Nanobody replacements against a Streptomyces antibioticus oxidoreductase

The target was an SgcJ/EcaC family oxidoreductase from Streptomyces antibioticus.

Target sequence: MNIDTADIKAIEAIVATAERTQRAKDAEGFLALFHPDALWTTAHGKVLIGFDAIAEFTRTVLPAANWDGDVTYEAIHIEFLRPDVAAVKIRQIYHATEGDSEGSPLYVMTKQADGTWLLHAGQNTEVRV

Starting nanobody, numbered sequentially along the chain: QVQLQESGGGLVQAGGSLRLSCTASGRTLSNFNFGWFRQAPGKEREFVATVSSRSGSTDYADSVKGRFTISRDNAKNTVYLQMNSLKPEDTAVYYCAAIEYRGGGPFGADVYWGQGTQVTVSS

Structure prediction before any mutation:
């Protein structure tokens, strides 16, 4: 399987946009990254099926987030399962005055017919130390 | 199991004031925000105000900034929303929420909702 450098850059740009919109509490900017049929599970097991469920949840939790620190997202591994399907391991750090907390979600991204990539599935996971 | 109970809704004239209360009971929450949301007929539920359980910092939707004040009484596990200079556009069902964060940003949250209290502002 030939890996296209443009696809790697597009996937990294999605991760960077997810970080930026989360940091800015920009719910609509974050939601624009999602496939309409996306599937998501939160870090404590709440199942969100389809864009409407994801949007309702995001529009609740993101504006109400009152972070006193910073958020970083890092794509630590990109695995192409098919030329148009990628599994992406993310390291999320919430940097707070009283210490960091970490997530290690799995994102599945799909390439659309027009060449754009979208978040199609996600499983958030809390890292316990 | 976390239960939220709102009170204090009612009918008020434009320019008036109203104070909402919400008391949390059941399991103790350690790292959470209280939030107020509202839903007008035919509209989506929207954010109104939040207060952090730890730092006490607050944030408000632009539409209510300067008119509404969120506060909490930690001893009573209660959050308040003081609503001043009320407008007919503030008419909605107001919902209390507890948003418990367990790591990893907003998608690390669990949300507990109250049943809502009606606020009606007459012109």
């Amino acid at each position: 399987m030939n890996i296209d450098t443009a696809d790697i850059k597009a996937i990294e740009a999605i991760v960077a946009t997810a970080e930026r919109t989360q940091r800015a509490k920009d719910a609509e900017g974050f939601l624009a990254l999602f496939h309409p049929d996306a599937l998501w599970t939160t870090a404590h097991g709440k199942v969100l099926i389809g864009f409407d469920a994801i949007a309702e949840f995001t529009r609740t939790v993101l504006p109400a987030a009152n972070w006193d620190g910073d958020v970083t997202y890092e794509a630590i591994h990109i695995e192409f399962l098919r030329p148009d399907v990628a599994a992406v391991k993310i390291r999320q750090i919430y940097h707070a005055t009283e210490g960091d907390s970490e997530g290690s979600p799995l994102y599945v991204m799909t390439k659309q017919a027009d060449g754009t990539w979208l978040l199609h599935a996600g499983q958030n996971t809390e890292v316990r130390v | 199991q976390v239960q939220l109970q709102e009170s204090g809704g009612g009918l008020v004239q434009a320019g008036g004031s109203l104070r909402l209360s919400c008391t949390a009971s059941g399991r103790t929450l350690s790292n959470f925000n209280f939030g107020w949301f509202r839903q007008a007929p035919g509209k989506e539920r929207e954010f109104v105000a939040t207060v952090s359980s730890r730092s006490g910092s607050t944030d408000y939707a632009d539409s209510v900034k300067g008119r509404f004040t969120i506060s909490r009484d930690n001893a009573k596990n209660t959050v308040y929303l003081q609503m001043n200079s009320l407008k007919p556009e503030d008419t909605a069902v107001y919902y209390c929420a507890a948003i418990e964060y367990r790591g990893g940003g907003p998608f690390g949250a669990d949300v507990y909702w109250g049943q809502g209290t009606q606020v009606t502002v007459s012109s």

All structures and binding effects described here were predicted, and none was measured.

The S57T replacement in the nanobody's CDR2 left predicted binding about the same. S57 had hydrogen bonded through its backbone to target N66, whereas threonine only grazed target D68, and binder F107 lost its contact with target T58. The starting design remained the parent sequence.

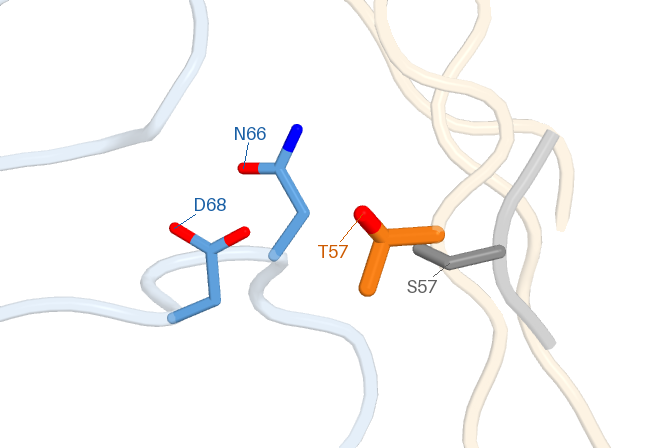
S57T near target N66 and D68, with the old side chain gray, the new one orange and target residues blue. Only one of the repeated predictions is pictured each time, with dashes for its possible hydrogen bonds; some don't hold up in repeat predictions, and the text doesn't count them.

The CDR3 mutant I99Y scored far below the parent sequence. Isoleucine had lain just within reach of target T60, V61 and A64, and with tyrosine the nanobody could not be placed reliably. Those light contacts may have marked a space too tight for an aromatic ring.

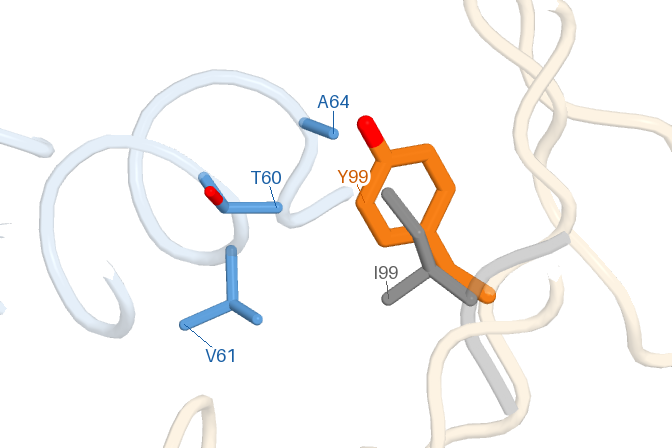
I99Y with target T60, V61 and A64.

R54Y, in CDR2, scored about level with the parent sequence and was not kept. Arginine had packed against target E98 and formed a salt bridge with it. Tyrosine preserved only the packing, suggesting that this charge pair added little.

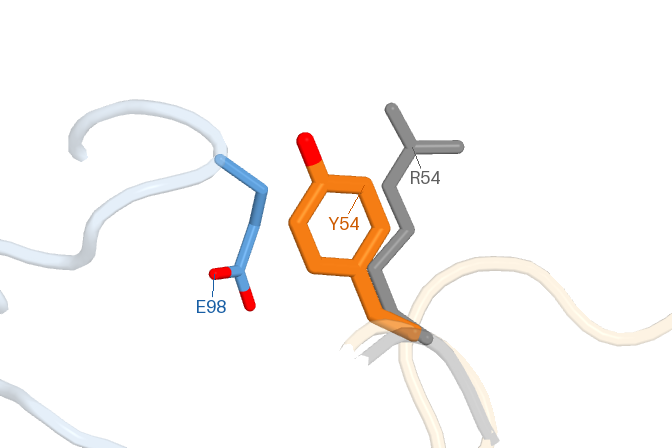
R54Y beside target E98.

Combining T50S in CDR2 with I99R and F107I in CDR3 was predicted to diminish binding greatly. T50 had hydrogen bonded to the backbone of target A64, I99 had brushed that same helix, and F107 had nestled among target F30, W40, I54, F57 and T58. The mutant gave no dependable complex, so the loss could not be assigned to any one replacement.

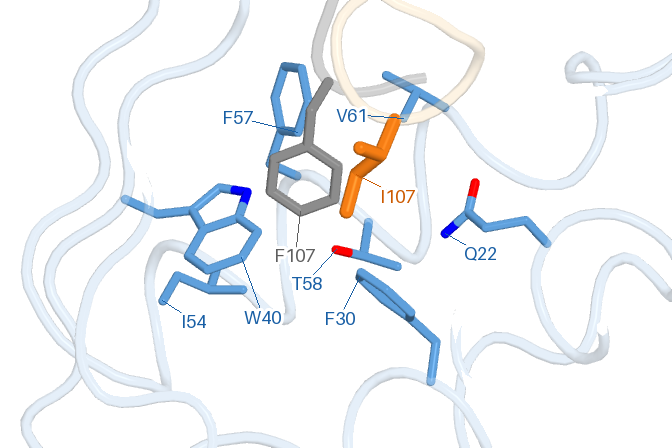
F107I with target Q22, F30, W40, I54, F57, T58 and V61.

A mutant carrying D59Y in CDR2 with F107I and V111I in CDR3 scored below the parent sequence. Y59 traded a salt bridge with target K25 for packing against target N66, while I111 reached target V61 as well as T60. I107 still met target F30 and T58, but lacked phenylalanine's contacts with W40, I54 and F57 and its backbone hydrogen bond with A43. A poorer fit in this aromatic pocket was one plausible cause, and the missing salt bridge another.

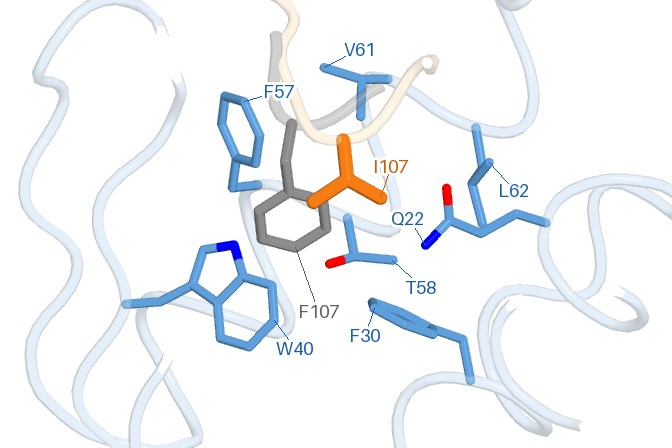
F107I among target Q22, F30, W40, F57, T58, V61 and L62.

Together, the CDR3 replacements I99H, G108T and A109N scored far below the parent sequence. The backbones of G108 and A109 had hydrogen bonded to target H44, but the mutant's placement was too uncertain to read new contacts. Tyrosine, arginine and histidine at binder position 99 had now all accompanied this result, pointing to a need for a compact aliphatic residue, although only tyrosine was tested alone.

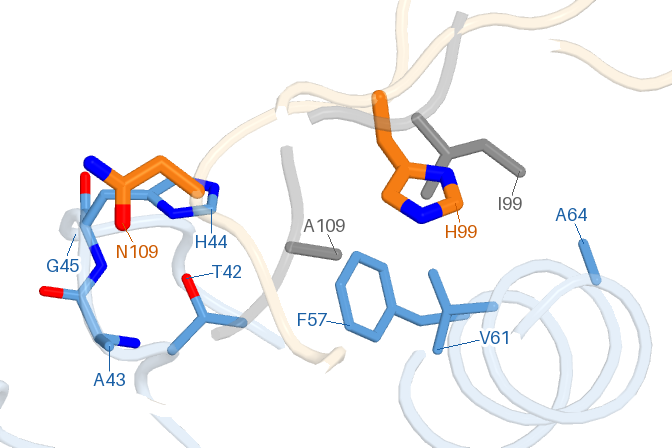
A109N and I99H laid onto the parent's pose, near target H44, F57, V61 and A64.

G104S in CDR3 made no appreciable difference to predicted binding and was set aside. Glycine had skimmed target Q92 and S101, and serine packed against S101. Binder R102 gained a backbone hydrogen bond to target H44, but binder P106, F107 and D110 each lost some packing, perhaps cancelling the gains.

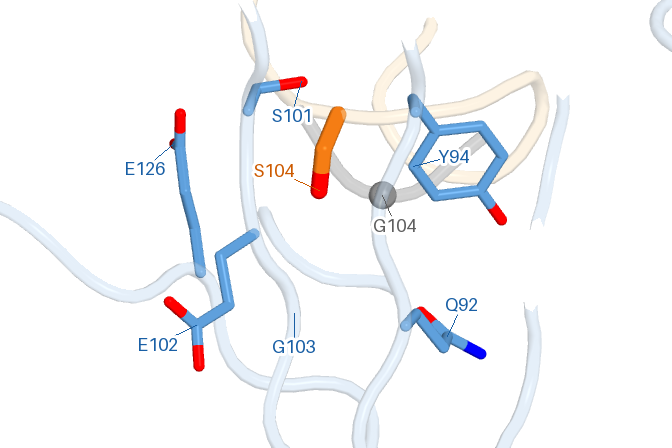
G104S near target Q92, Y94 and S101.

At the same position, G104R was predicted to boost binding. Arginine also packed against target S101, while binder F107 took over contacts with target Q22 and V61 from binder P106 and lost target W40. Since serine had reached S101 without benefit, arginine's length or positive charge near acidic target E98 seemed the likelier explanation. This mutant became the parent sequence.

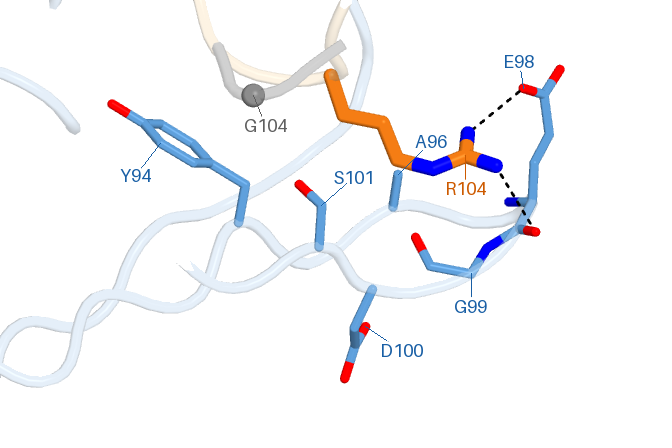
G104R with target Y94, A96, E98 and S101, the old binder laid onto the new pose.

The CDR2 replacement V51T scored below the new parent sequence. Valine had only grazed target N66, and threonine made no consistent target contact. Elsewhere, binder F47 lost its packing against target P63, and binder D59 its salt bridge with target K25. A polar group at this usually inward-facing position may have disturbed the strand supporting CDR2.

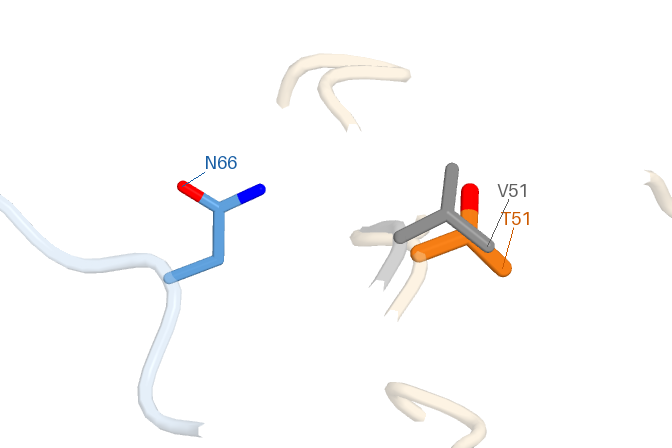
V51T and target N66.

G108N, in CDR3, scored above the parent sequence. Glycine had lightly touched target H44, and asparagine made similarly faint contact with T42, A43 and H44. The clearer changes involved its neighbors: binder A109 and D110 gained hydrogen bonds to target H44, and binder F107 regained target W40 while losing T58. Asparagine, being less flexible than glycine, may have steadied the loop. It was carried forward with G104R.

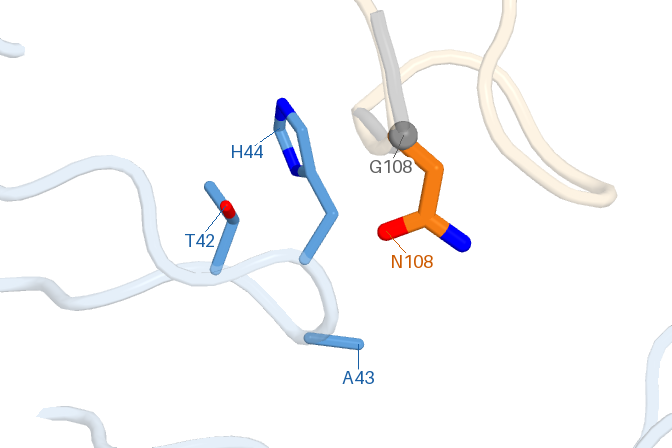
G108N beside target T42, A43 and H44.

With Y101L, D110N and V111T in CDR3, binding was predicted to diminish sharply. Y101 had loosely bordered target V61, A64, A65 and N66, and leucine packed against N66. N110 lost aspartate's hydrogen bond to target H44, while T111 packed against target F57 where valine had met T60. Binder R104 and F107 also lost contact with target Y94 and W40, respectively. A looser hold on H44 may have contributed, but the replacements were not tested separately.

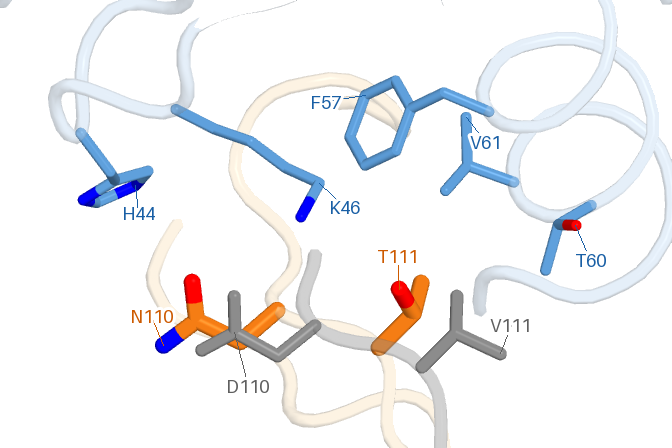
V111T and D110N with target H44, K46, F57, T60 and V61.

The mutant combining N33S, S52T and R104Y, one in each CDR, scored far below the parent sequence. S33 kept a hydrogen bond to the backbone of target A64 but lost the one to N66, against which binder T52 now packed. R104 had formed a salt bridge with target E98 and a hydrogen bond to the backbone of G99. Tyrosine made neither, lying instead across a broad target patch that included A43, Y94, S101 and E126. Binder D110 also lost its bond to target H44. The added packing apparently could not repay the lost polar contacts, though no single cause was isolated.

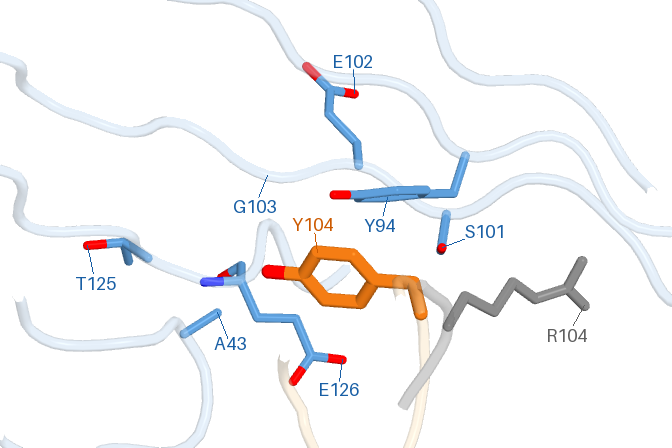
R104Y with target A43, Y94, S101, E102 and E126.

On its own, F107L in CDR3 was predicted to diminish binding severely. Leucine retained phenylalanine's contacts with target Q22, F30 and F57 but not those with W40, V61 and L62, and binder R104 lost target Y94. As both side chains are hydrophobic, the pocket seemed to require the size and flat shape of the ring, in keeping with the earlier mutants containing F107I.

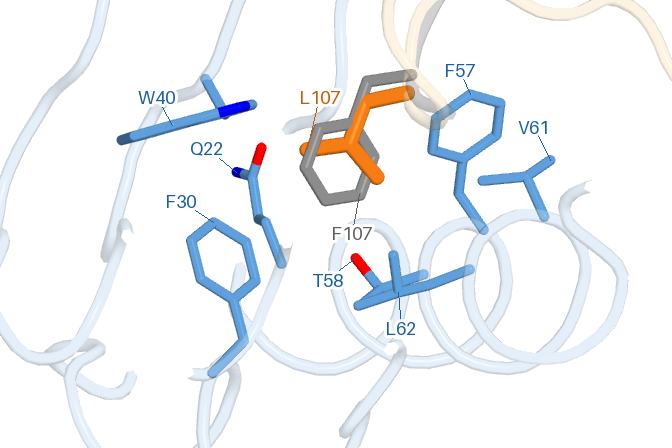
F107L among target Q22, F30, W40, F57, V61 and L62.

E100Q, G103S and G105D, made together in CDR3, scored above the parent sequence. Position 100 had no consistent target contact before or after. S103 came within reach of target W67 and S101, and D105 packed against target Y94, which glycine had only brushed. Binder Y101 gained packing with target V61 and a hydrogen bond to its backbone, and binder T50 gained target N66, although binder F107 lost target W40 and L62. Replacing two glycines may have helped shape the loop, but no replacement could be credited alone. All three entered the parent sequence.

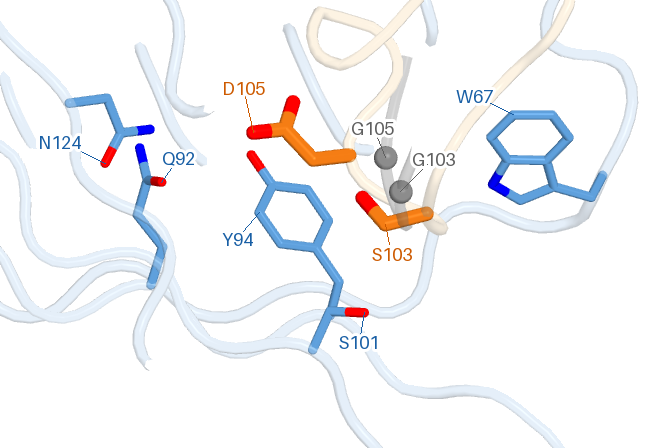
G105D and G103S with target W67, Q92, Y94, S101 and N124.

T50I in CDR2, joined by Y101K and D105R in CDR3, was predicted to diminish binding greatly. I50 still packed against target A64 and N66 but lacked the hydroxyl to bond with the A64 backbone. Y101 had hydrogen bonded to the backbones of target V61 and A65 and packed against both and W67, whereas lysine found no lasting partner. R105 kept target Y94 and added packing with S101 and a hydrogen bond to Q92. The losses at binder positions 50 and 101 plausibly outweighed those gains.

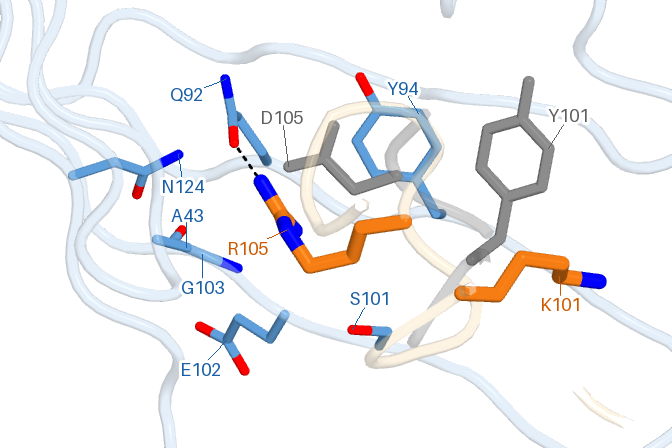
D105R and Y101K with target A43, Q92, Y94 and S101.

The CDR3 mutant R104K scored on a par with the parent sequence. Like arginine, lysine packed against target W67 and A96, but it exchanged Y94 for a salt bridge with E98 and a backbone hydrogen bond to S101. Either long, positively charged side chain appeared to suit the site, and arginine was retained.

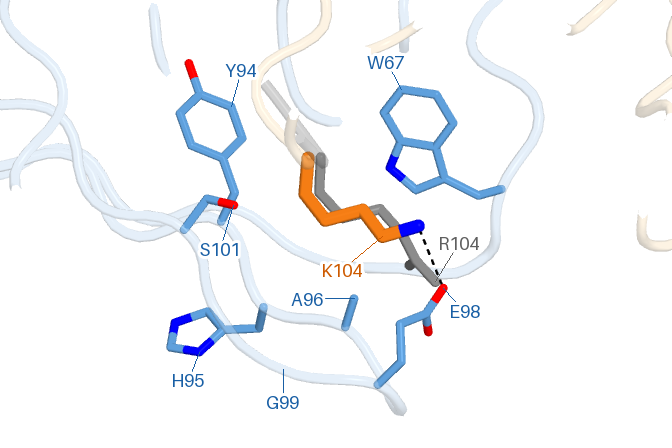
R104K near target W67, Y94, A96, E98 and S101.

The best design carried E100Q, G103S, G104R, G105D and G108N, all in CDR3. It scored far above the starting nanobody, and its interface was predicted with confidence.

Final sequence: QVQLQESGGGLVQAGGSLRLSCTASGRTLSNFNFGWFRQAPGKEREFVATVSSRSGSTDYADSVKGRFTISRDNAKNTVYLQMNSLKPEDTAVYYCAAIQYRSRDPFNADVYWGQGTQVTVSS

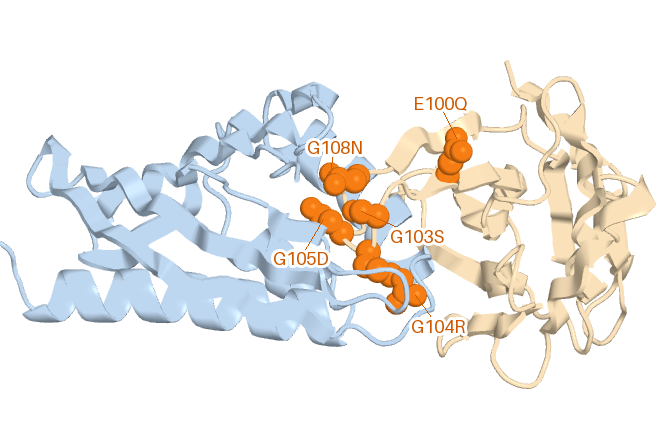
The whole final complex, with the target pale blue, the binder pale orange and side chains that differ from the start as orange spheres.

The predictions favored a binder anchored by phenylalanine at position 107, in the target pocket around Q22, F30 and F57. Along target T60 to W67, they favored keeping the hydrophobic packing of binder F37, F47, P106, V111 and W113, the hydrogen bonds of N33 and T50, and Y101, which supplied both. They also preferred a long, positive side chain at binder position 104, near target Y94 and E98, and asparagine at 108, with the backbone of binder A109 bonded to target H44. Binder Q100, S103 and D105 were supported only as a set, while positions 54 and 57 tolerated the replacements tried.

Predicted binding suffered with a smaller aliphatic residue at binder position 107, a bulkier or more polar one at 99, or threonine at 51. Mutants that removed Y101 or N33 also fared poorly, though always alongside other replacements. Sparse contact was no assurance that a position could be changed freely, and extra contact alone was no assurance of better predicted binding.